Engineer: The target is an OmpR/PhoB-type domain-containing protein from Actinomycetota, with charged and greasy side chains side by side. Burying a charge means stripping off its water, so how does a nanobody make that worthwhile?

The target sequence: MIVGEHKKMSSTTSGLSPQEHAVYSVLETHKGRVVSRYNLVREAQLTELSDRRCDALISAIRGHLGSDRIVTVRRRGWMLTD

The starting nanobody: QVQLQESGGGLVQAGGSLRLSCAASGSIFSISEMGWYRQAPGKLRELVAAIDTGGSTDYADSVKGRFTISRDNAKNTVYLQMNSLKAEDTAVYYCNALQPEPVGLRAYWGQGTQVTVSS

The two are predicted to dock like this:
């Protein structure tokens, strides 16, 4: 992030942190498909992220989008829906 | 593409039973798992039961011993037998099917069927 003082909210997902936006973008690219935890963090380039921190990012995105937009598919991963 | 059609929901007294059905049609030969999720007002959608092509099952702790998932491969239909129903089982129940793809699993969902358990 080159301009910290100019972190502009430039989309309908404004208010998401850079890591939250990276996770959201992966889910959005695969909308309607279940994305595993492994593939989610790998494609978001957050491979150092703990499971708990990944869950926190999902929870934060739900707070911005509404709880109905992300479905947890047990033992498989998450899916962005519309 | 896969289409899912639920049936069997309704109003039932606590302690009663219902059987939900979900018929799958379309490109169904590659489905690896089917199951039931439920969502009560103000809550996240949660797994109830799932069954894979090998017959292996998975249940939410809250329904173990009361609910049974089964599959009729000839009819491409999964069933959820719900016994000893409780008020907290009141929810919309969604059929789900998972189809493997190179990037992950495609998920298909039915439109949902309401189950209401009265005291």
């Amino acid at each position: 992030m080159i301009v910290g003082e100019h972190k502009k909210m430039s989309s309908t997902t404004s208010g998401l942190s850079p890591q939250e936006h990276a996770v959201y973008s992966v889910l959005e690219t695969h909308k309607g498909r279940v994305v595993s935890r492994y593939n989610l963090v790998r494609e978001a380039q957050l491979t150092e992220l703990s499971d708990r921190r990944c869950d926190a990012l999902i929870s934060a995105i739900r707070g911005h989008l509404g709880s109905d937009r992300i479905v947890t598919v047990r033992r498989r991963g998450w899916m962005l829906t519309d | 593409q896969v289409q899912l059609q639920e049936s069997g929901g309704g109003l039932v007294q606590a302690g009663g039973s219902l059987r939900l059905s979900c018929a799958a049609s379309g490109s169904i030969f590659s489905i690896s798992e089917m199951g039931w999720y439920r969502q009560a007002p103000g809550k996240l959608r949660e797994l109830v039961a799932a069954i894979d092509t090998g017959g292996s099952t998975d249940y939410a702790d809250s329904v173990k011993g009361r609910f049974t998932i089964s599959r009729d491969n000839a009819k491409n239909t999964v069933y959820l037998q719900m016994n000893s129903l409780k008020a907290e089982d009141t929810a919309v129940y969604y059929c789900n099917a998972l189809q493997p793809e190179p990037v992950g699993l495609r998920a298909y969902w039915g439109q949902g069927t309401q189950v209401t358990v009265s005291s």

Analyst: In general, by offering charges a partner and fitting closely around the rest. Every structure and effect here is computed, and none is measured. Numbering runs sequentially along each chain, with no antibody scheme. Each round makes swaps in the parent, the best binder so far.

Engineer: What happens to binding with R106→F, in the binder's CDR3 loop?

Analyst: The starting design has no reliable placement on the target, so R106 has no known partners. Binding probably deteriorates. The variant is just as hard to place, leaving no contacts to explain why.

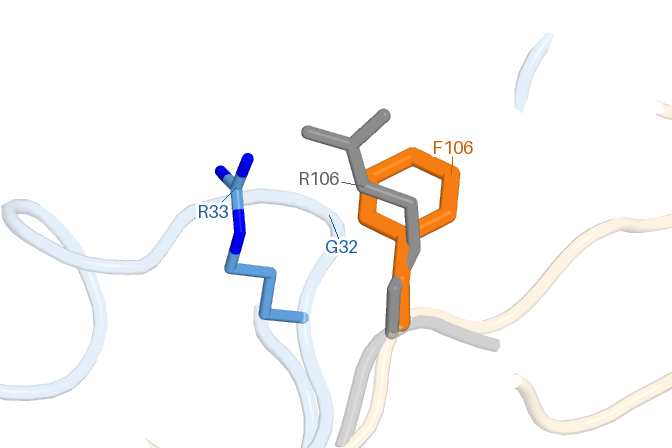
R106→F near target G32 and R33, with the old side chain gray, the new one orange and target residues blue, as in all close-ups. Throughout, dashed lines are the polar contacts of just the one model drawn; some don't hold up in repeat predictions, and the text doesn't count them.

Engineer: Take L98→Y with R106→Q, both in CDR3 and both without known contacts. Which binds more tightly, variant or parent?

Analyst: The parent, by prediction. The variant also lacks a dependable pose, and neither swap can be singled out.

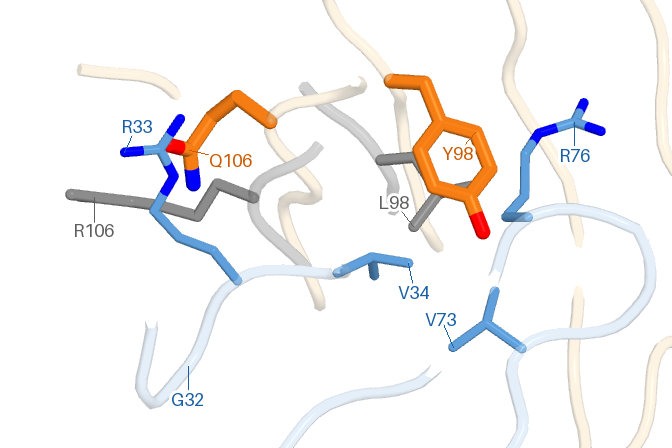
L98→Y and R106→Q, with target G32, R33, V34, V73 and R76.

Engineer: What is the impact of L105→I, at another CDR3 position with no assigned partners?

Analyst: Predicted binding strength increases, and this becomes the parent. A pose emerges in which I105 makes a backbone-to-backbone hydrogen bond with target V34 and rests against target R76. Isoleucine branches close to the backbone, which may favor an extended loop here.

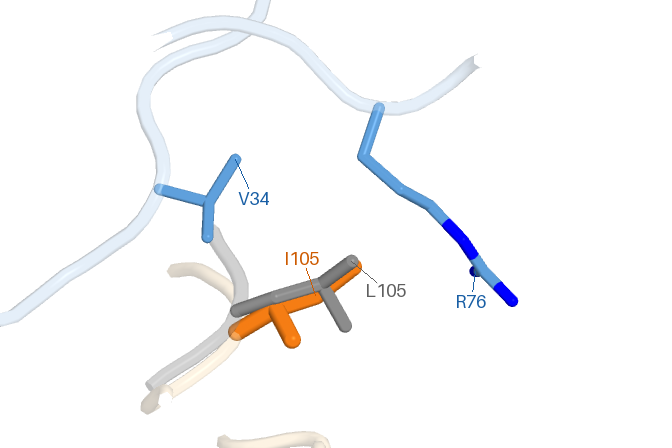
L105→I beside target V34 and R76.

Engineer: Now D52→T in CDR2, with I105→L. D52 has no lasting target contact, while I105 has those with V34 and R76. What happens?

Analyst: Binding probably improves greatly, and both swaps carry forward. L105 keeps the backbone bond and lies against both target residues. Since leucine restores the starting residue, this is simply the starting design plus D52→T, which earns the credit. Yet T52 has no consistent target contact either, so the contacts do not explain the gain.

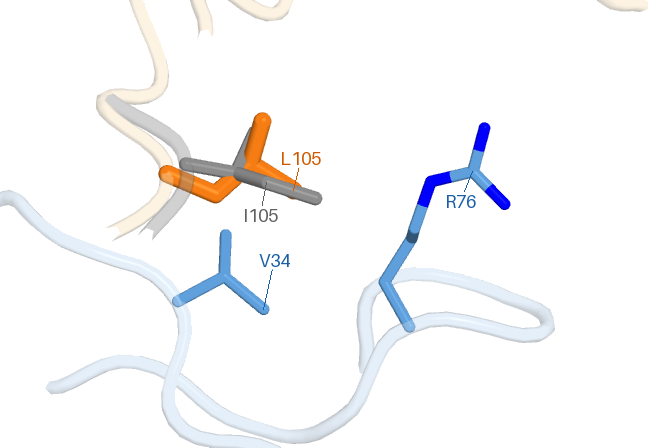
I105→L beside target V34 and R76.

Engineer: Binder A107, in CDR3, bonds backbone to backbone with target G32 and nestles against target M79. Does A107→D or the parent bind more tightly?

Analyst: The parent, by a wide predicted margin. The variant cannot be placed with confidence. A larger, charged side chain probably fits poorly beside the greasy methionine, where it would shed water without compensation.

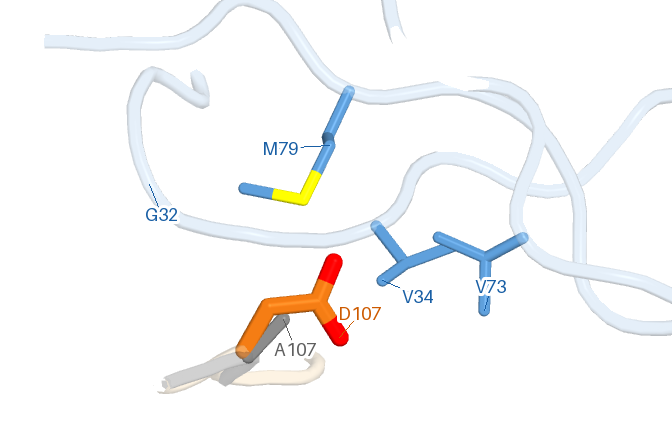
A107→D laid onto the parent's pose, with target G32, V34, V73 and M79.

Engineer: Binder D58, in CDR2, forms a salt bridge with target R74. What is the impact of D58→L?

Analyst: Computed binding strength falls sharply, and the pose becomes uncertain. Leucine is similar in size but cannot pair with arginine's charge, which suggests the salt bridge helps anchor the binder.

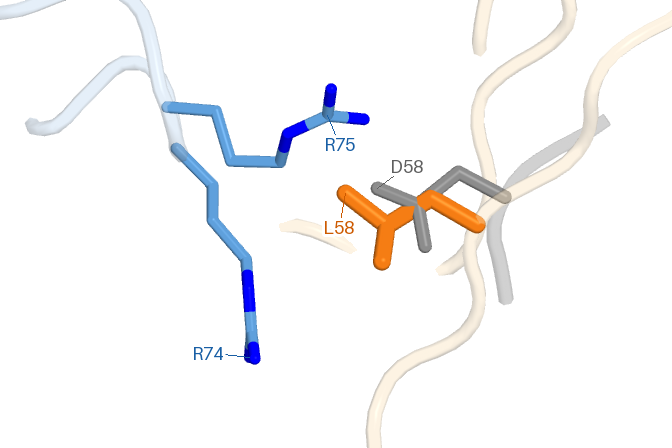
D58→L near target R74 and R75.

Engineer: Suppose D58→L comes with Y59→H. Binder Y59 only grazes target R74, the partner of D58. What happens then?

Analyst: Binding probably deteriorates badly, again with no trustworthy pose. D58→L alone already does that, so we learn only that histidine next door does not rescue it.

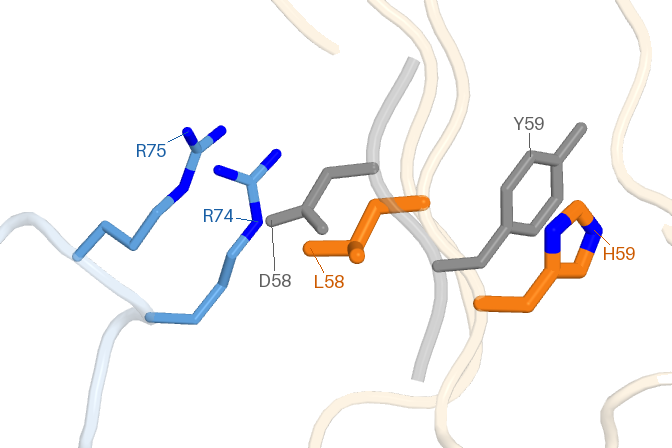
D58→L and Y59→H near target R74 and R75.

Engineer: In CDR3, binder E101 has a salt bridge with target R33, and A107 still meets target G32 and M79. How does E101→D with A107→G compare with the parent?

Analyst: The variant is predicted to bind more tightly and becomes the parent. D101 keeps the salt bridge, and G107 keeps the backbone bond while giving up M79. Binder V103 and R106 now also lean on target R33. The smaller residues may let the loop settle around that arginine, though their contributions cannot be separated.

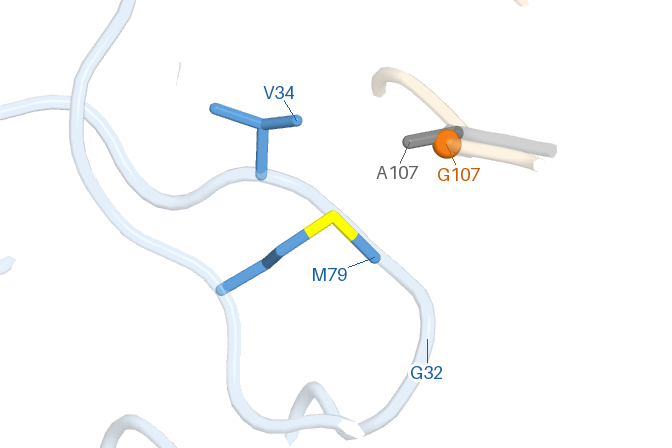
A107→G with target G32, V34 and M79.

Engineer: Binder G104 just brushes target R33, while R106 lies against it despite their like charges. What is the impact of G104→E with R106→H?

Analyst: Predicted binding strength decreases greatly. E104 gains a hydrogen bond to target H30 and both packing and a salt bridge with R33, and H106 still touches R33. But binder D101 loses its bridge to that arginine, and V103 loses its packing. The new acid may compete with the existing one, although the histidine could also be responsible.

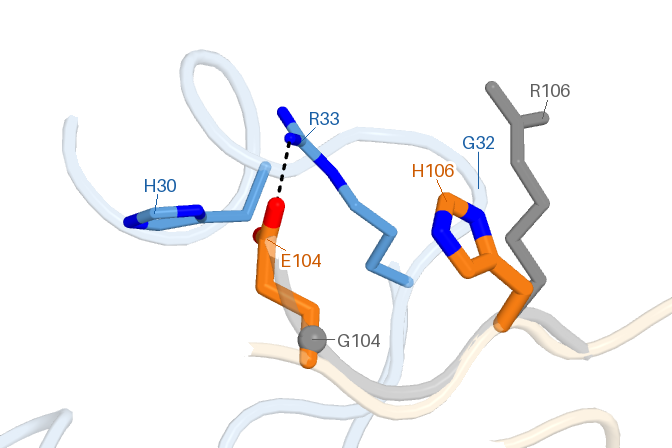
G104→E and R106→H, with target H30, G32 and R33.

Engineer: In this parent, D58 bridges to target R74 and R75 and packs against R75. L105 has its backbone bond to target V34 and touches V34 and R76. What happens with D58→P and L105→I?

Analyst: Binding probably deteriorates. P58 loses the salt bridges and scarcely reaches R75, while I105 holds on to V34 but leaves R76. The missing charge is a plausible cause, but the swaps are confounded.

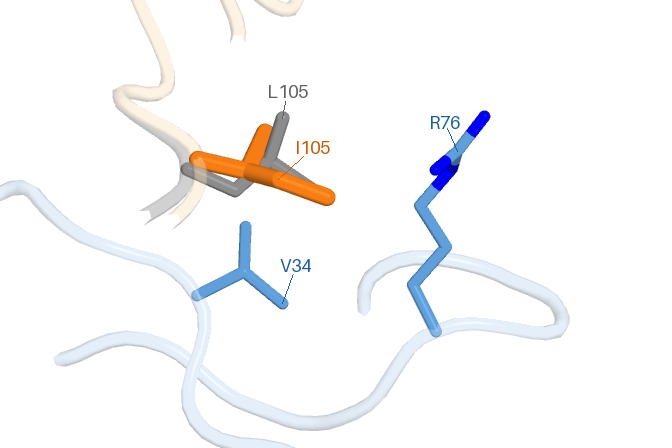
L105→I with target V34 and R76.

Engineer: Back at binder G104, with its faint touch on target R33: which binds more tightly, G104→Y or the parent?

Analyst: Neither; they look equivalent in the predictions, and the parent stays. Y104 spreads over target H30, R33, V35 and N39 and hydrogen-bonds to E43. Binder D101 gains packing on R33 while V103 loses it. There is evidently room for a ring, but rearranging the loop may cancel the benefit.

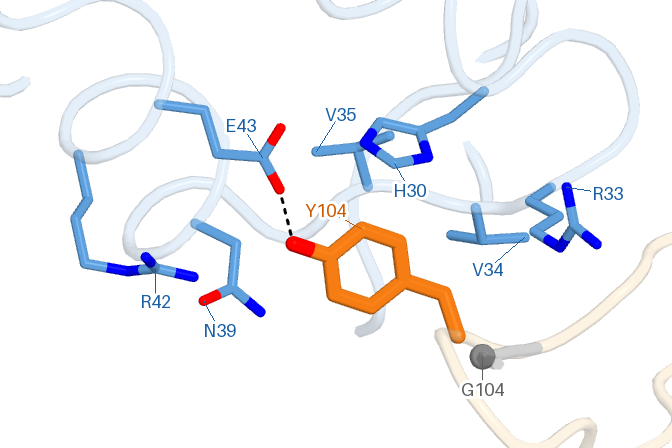
G104→Y with target H30, R33, V34, V35, N39, R42 and E43.

Engineer: What is the impact of D58→I alone, replacing the partner of target R74 and R75?

Analyst: Binding strength is expected to drop steeply. I58 still packs against R75, but the salt bridges are gone. With this swap isolated, the inference is firmer that packing cannot stand in for charge here.

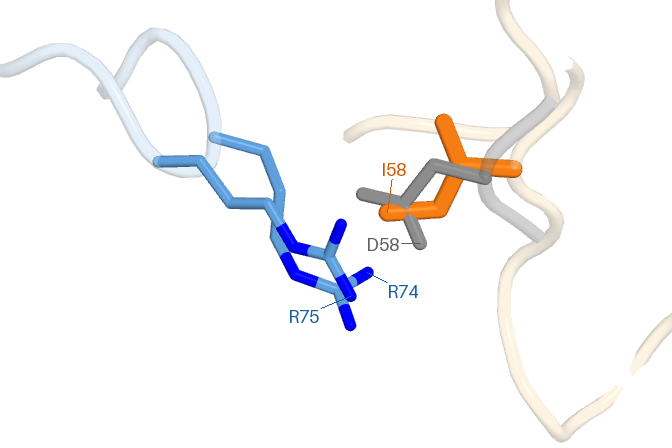
D58→I with target R74 and R75.

Engineer: What happens with L105→Y, where the leucine sits against target V34 and R76?

Analyst: Binding probably deteriorates. Y105 keeps that packing and the backbone bond, and even adds a hydrogen bond to R76, so the contacts do not account for the loss. Perhaps the ring fits less comfortably than an aliphatic side chain.

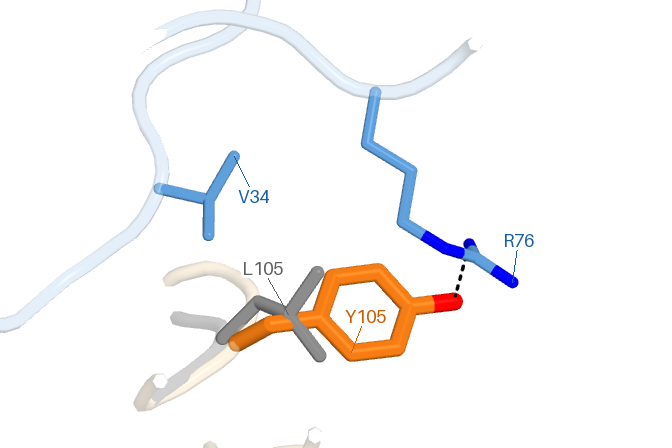
L105→Y with target V34 and R76.

Engineer: Binder L98 rests on target V73 and R76, and L105 on V34 and R76. Does L98→E with L105→W bind more tightly than the parent?

Analyst: The parent is predicted to bind far more tightly, and the variant has no settled pose. Glutamate might pair with the arginine, but it would put charge beside a valine, while tryptophan may crowd the site. Either could be to blame.

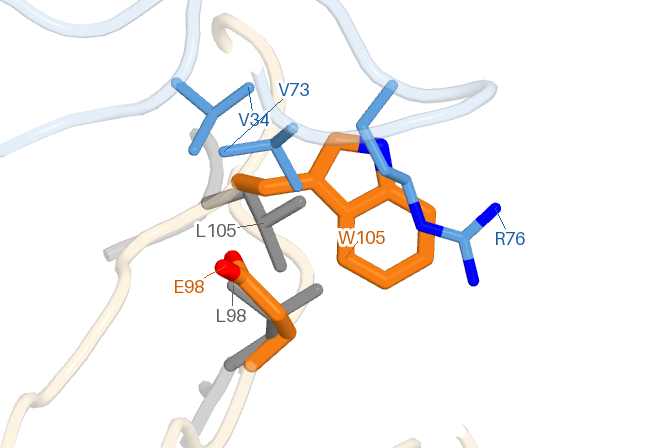
L98→E and L105→W, with target V34, V73 and R76.

Engineer: What is the impact of L105→K with R106→W? The leucine covers target V34 and R76, and the arginine lies along target R33.

Analyst: Modelled binding strength decreases greatly, and no reliable pose remains. Lysine would bring positive charge next to R76, and tryptophan adds bulk near R33. Both are plausible causes, and neither is isolated.

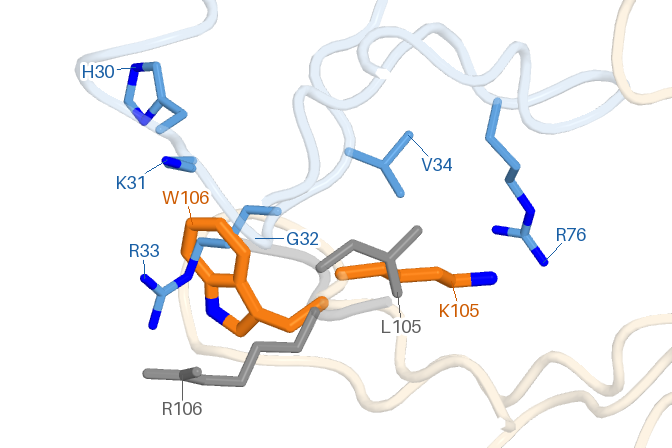
L105→K and R106→W laid onto the parent's pose, with target H30, K31, G32, R33, V34 and R76.

Engineer: And what happens with D58→S plus R106→K, changing the partner of target R74 and R75 and the neighbor of target R33?

Analyst: Binding probably deteriorates severely. K106 still lies against R33, but S58 makes no persistent target contact. That matches the other losses of this aspartate, though lysine may contribute.

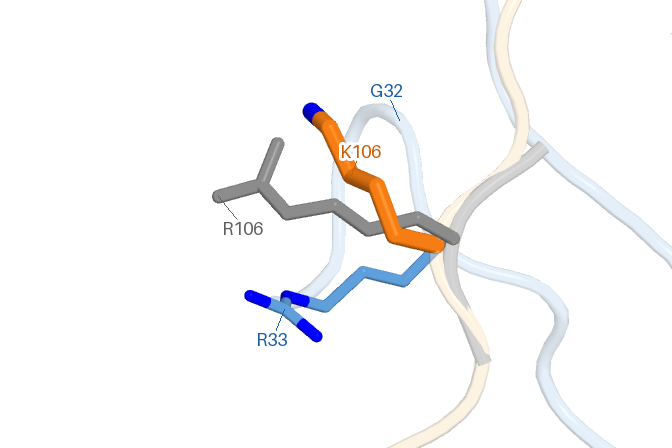
R106→K with target G32 and R33.

Engineer: Which design is best overall?

Analyst: The one carrying D52→T, E101→D and A107→G. It is predicted to bind far better than the start, with moderate confidence in its interface.

Its sequence: QVQLQESGGGLVQAGGSLRLSCAASGSIFSISEMGWYRQAPGKLRELVAAITTGGSTDYADSVKGRFTISRDNAKNTVYLQMNSLKAEDTAVYYCNALQPDPVGLRGYWGQGTQVTVSS

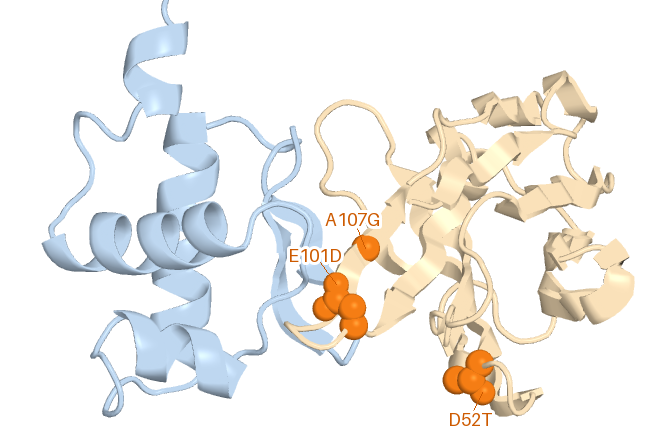
The whole final complex, with the target pale blue, the binder pale orange and side chains that differ from the start as orange spheres.

Engineer: So what does this target want from a binder?

Analyst: The predictions favor acids facing its arginines: binder D58 with target R74 and R75, D101 with R33, and CDR1's E33 with R76. Position 58 has the strongest support, since every variant without its aspartate fares worse.

They also favor a CDR3 that bonds through its backbone, from binder 105 to target V34 and from 107 to G32. That goes with aliphatic side chains at 98 and 105, a tiny residue at 107, and binder V103 and R106 along target R33. Threonine is preferred to aspartate at 52, for reasons the contacts do not show.

The framework contributes too, though no swap tests it. Binder Y37, L44, R45, L47 and W109 cover a surface that includes target R62, S67, V71, V73, R74 and M79, and binder Q39 hydrogen-bonds to target D68.

The predictions argue against removing the charge at 58, adding one at 107, or putting a large ring at 105. Extra contacts are no guarantee of tighter predicted binding, especially when they displace existing ones.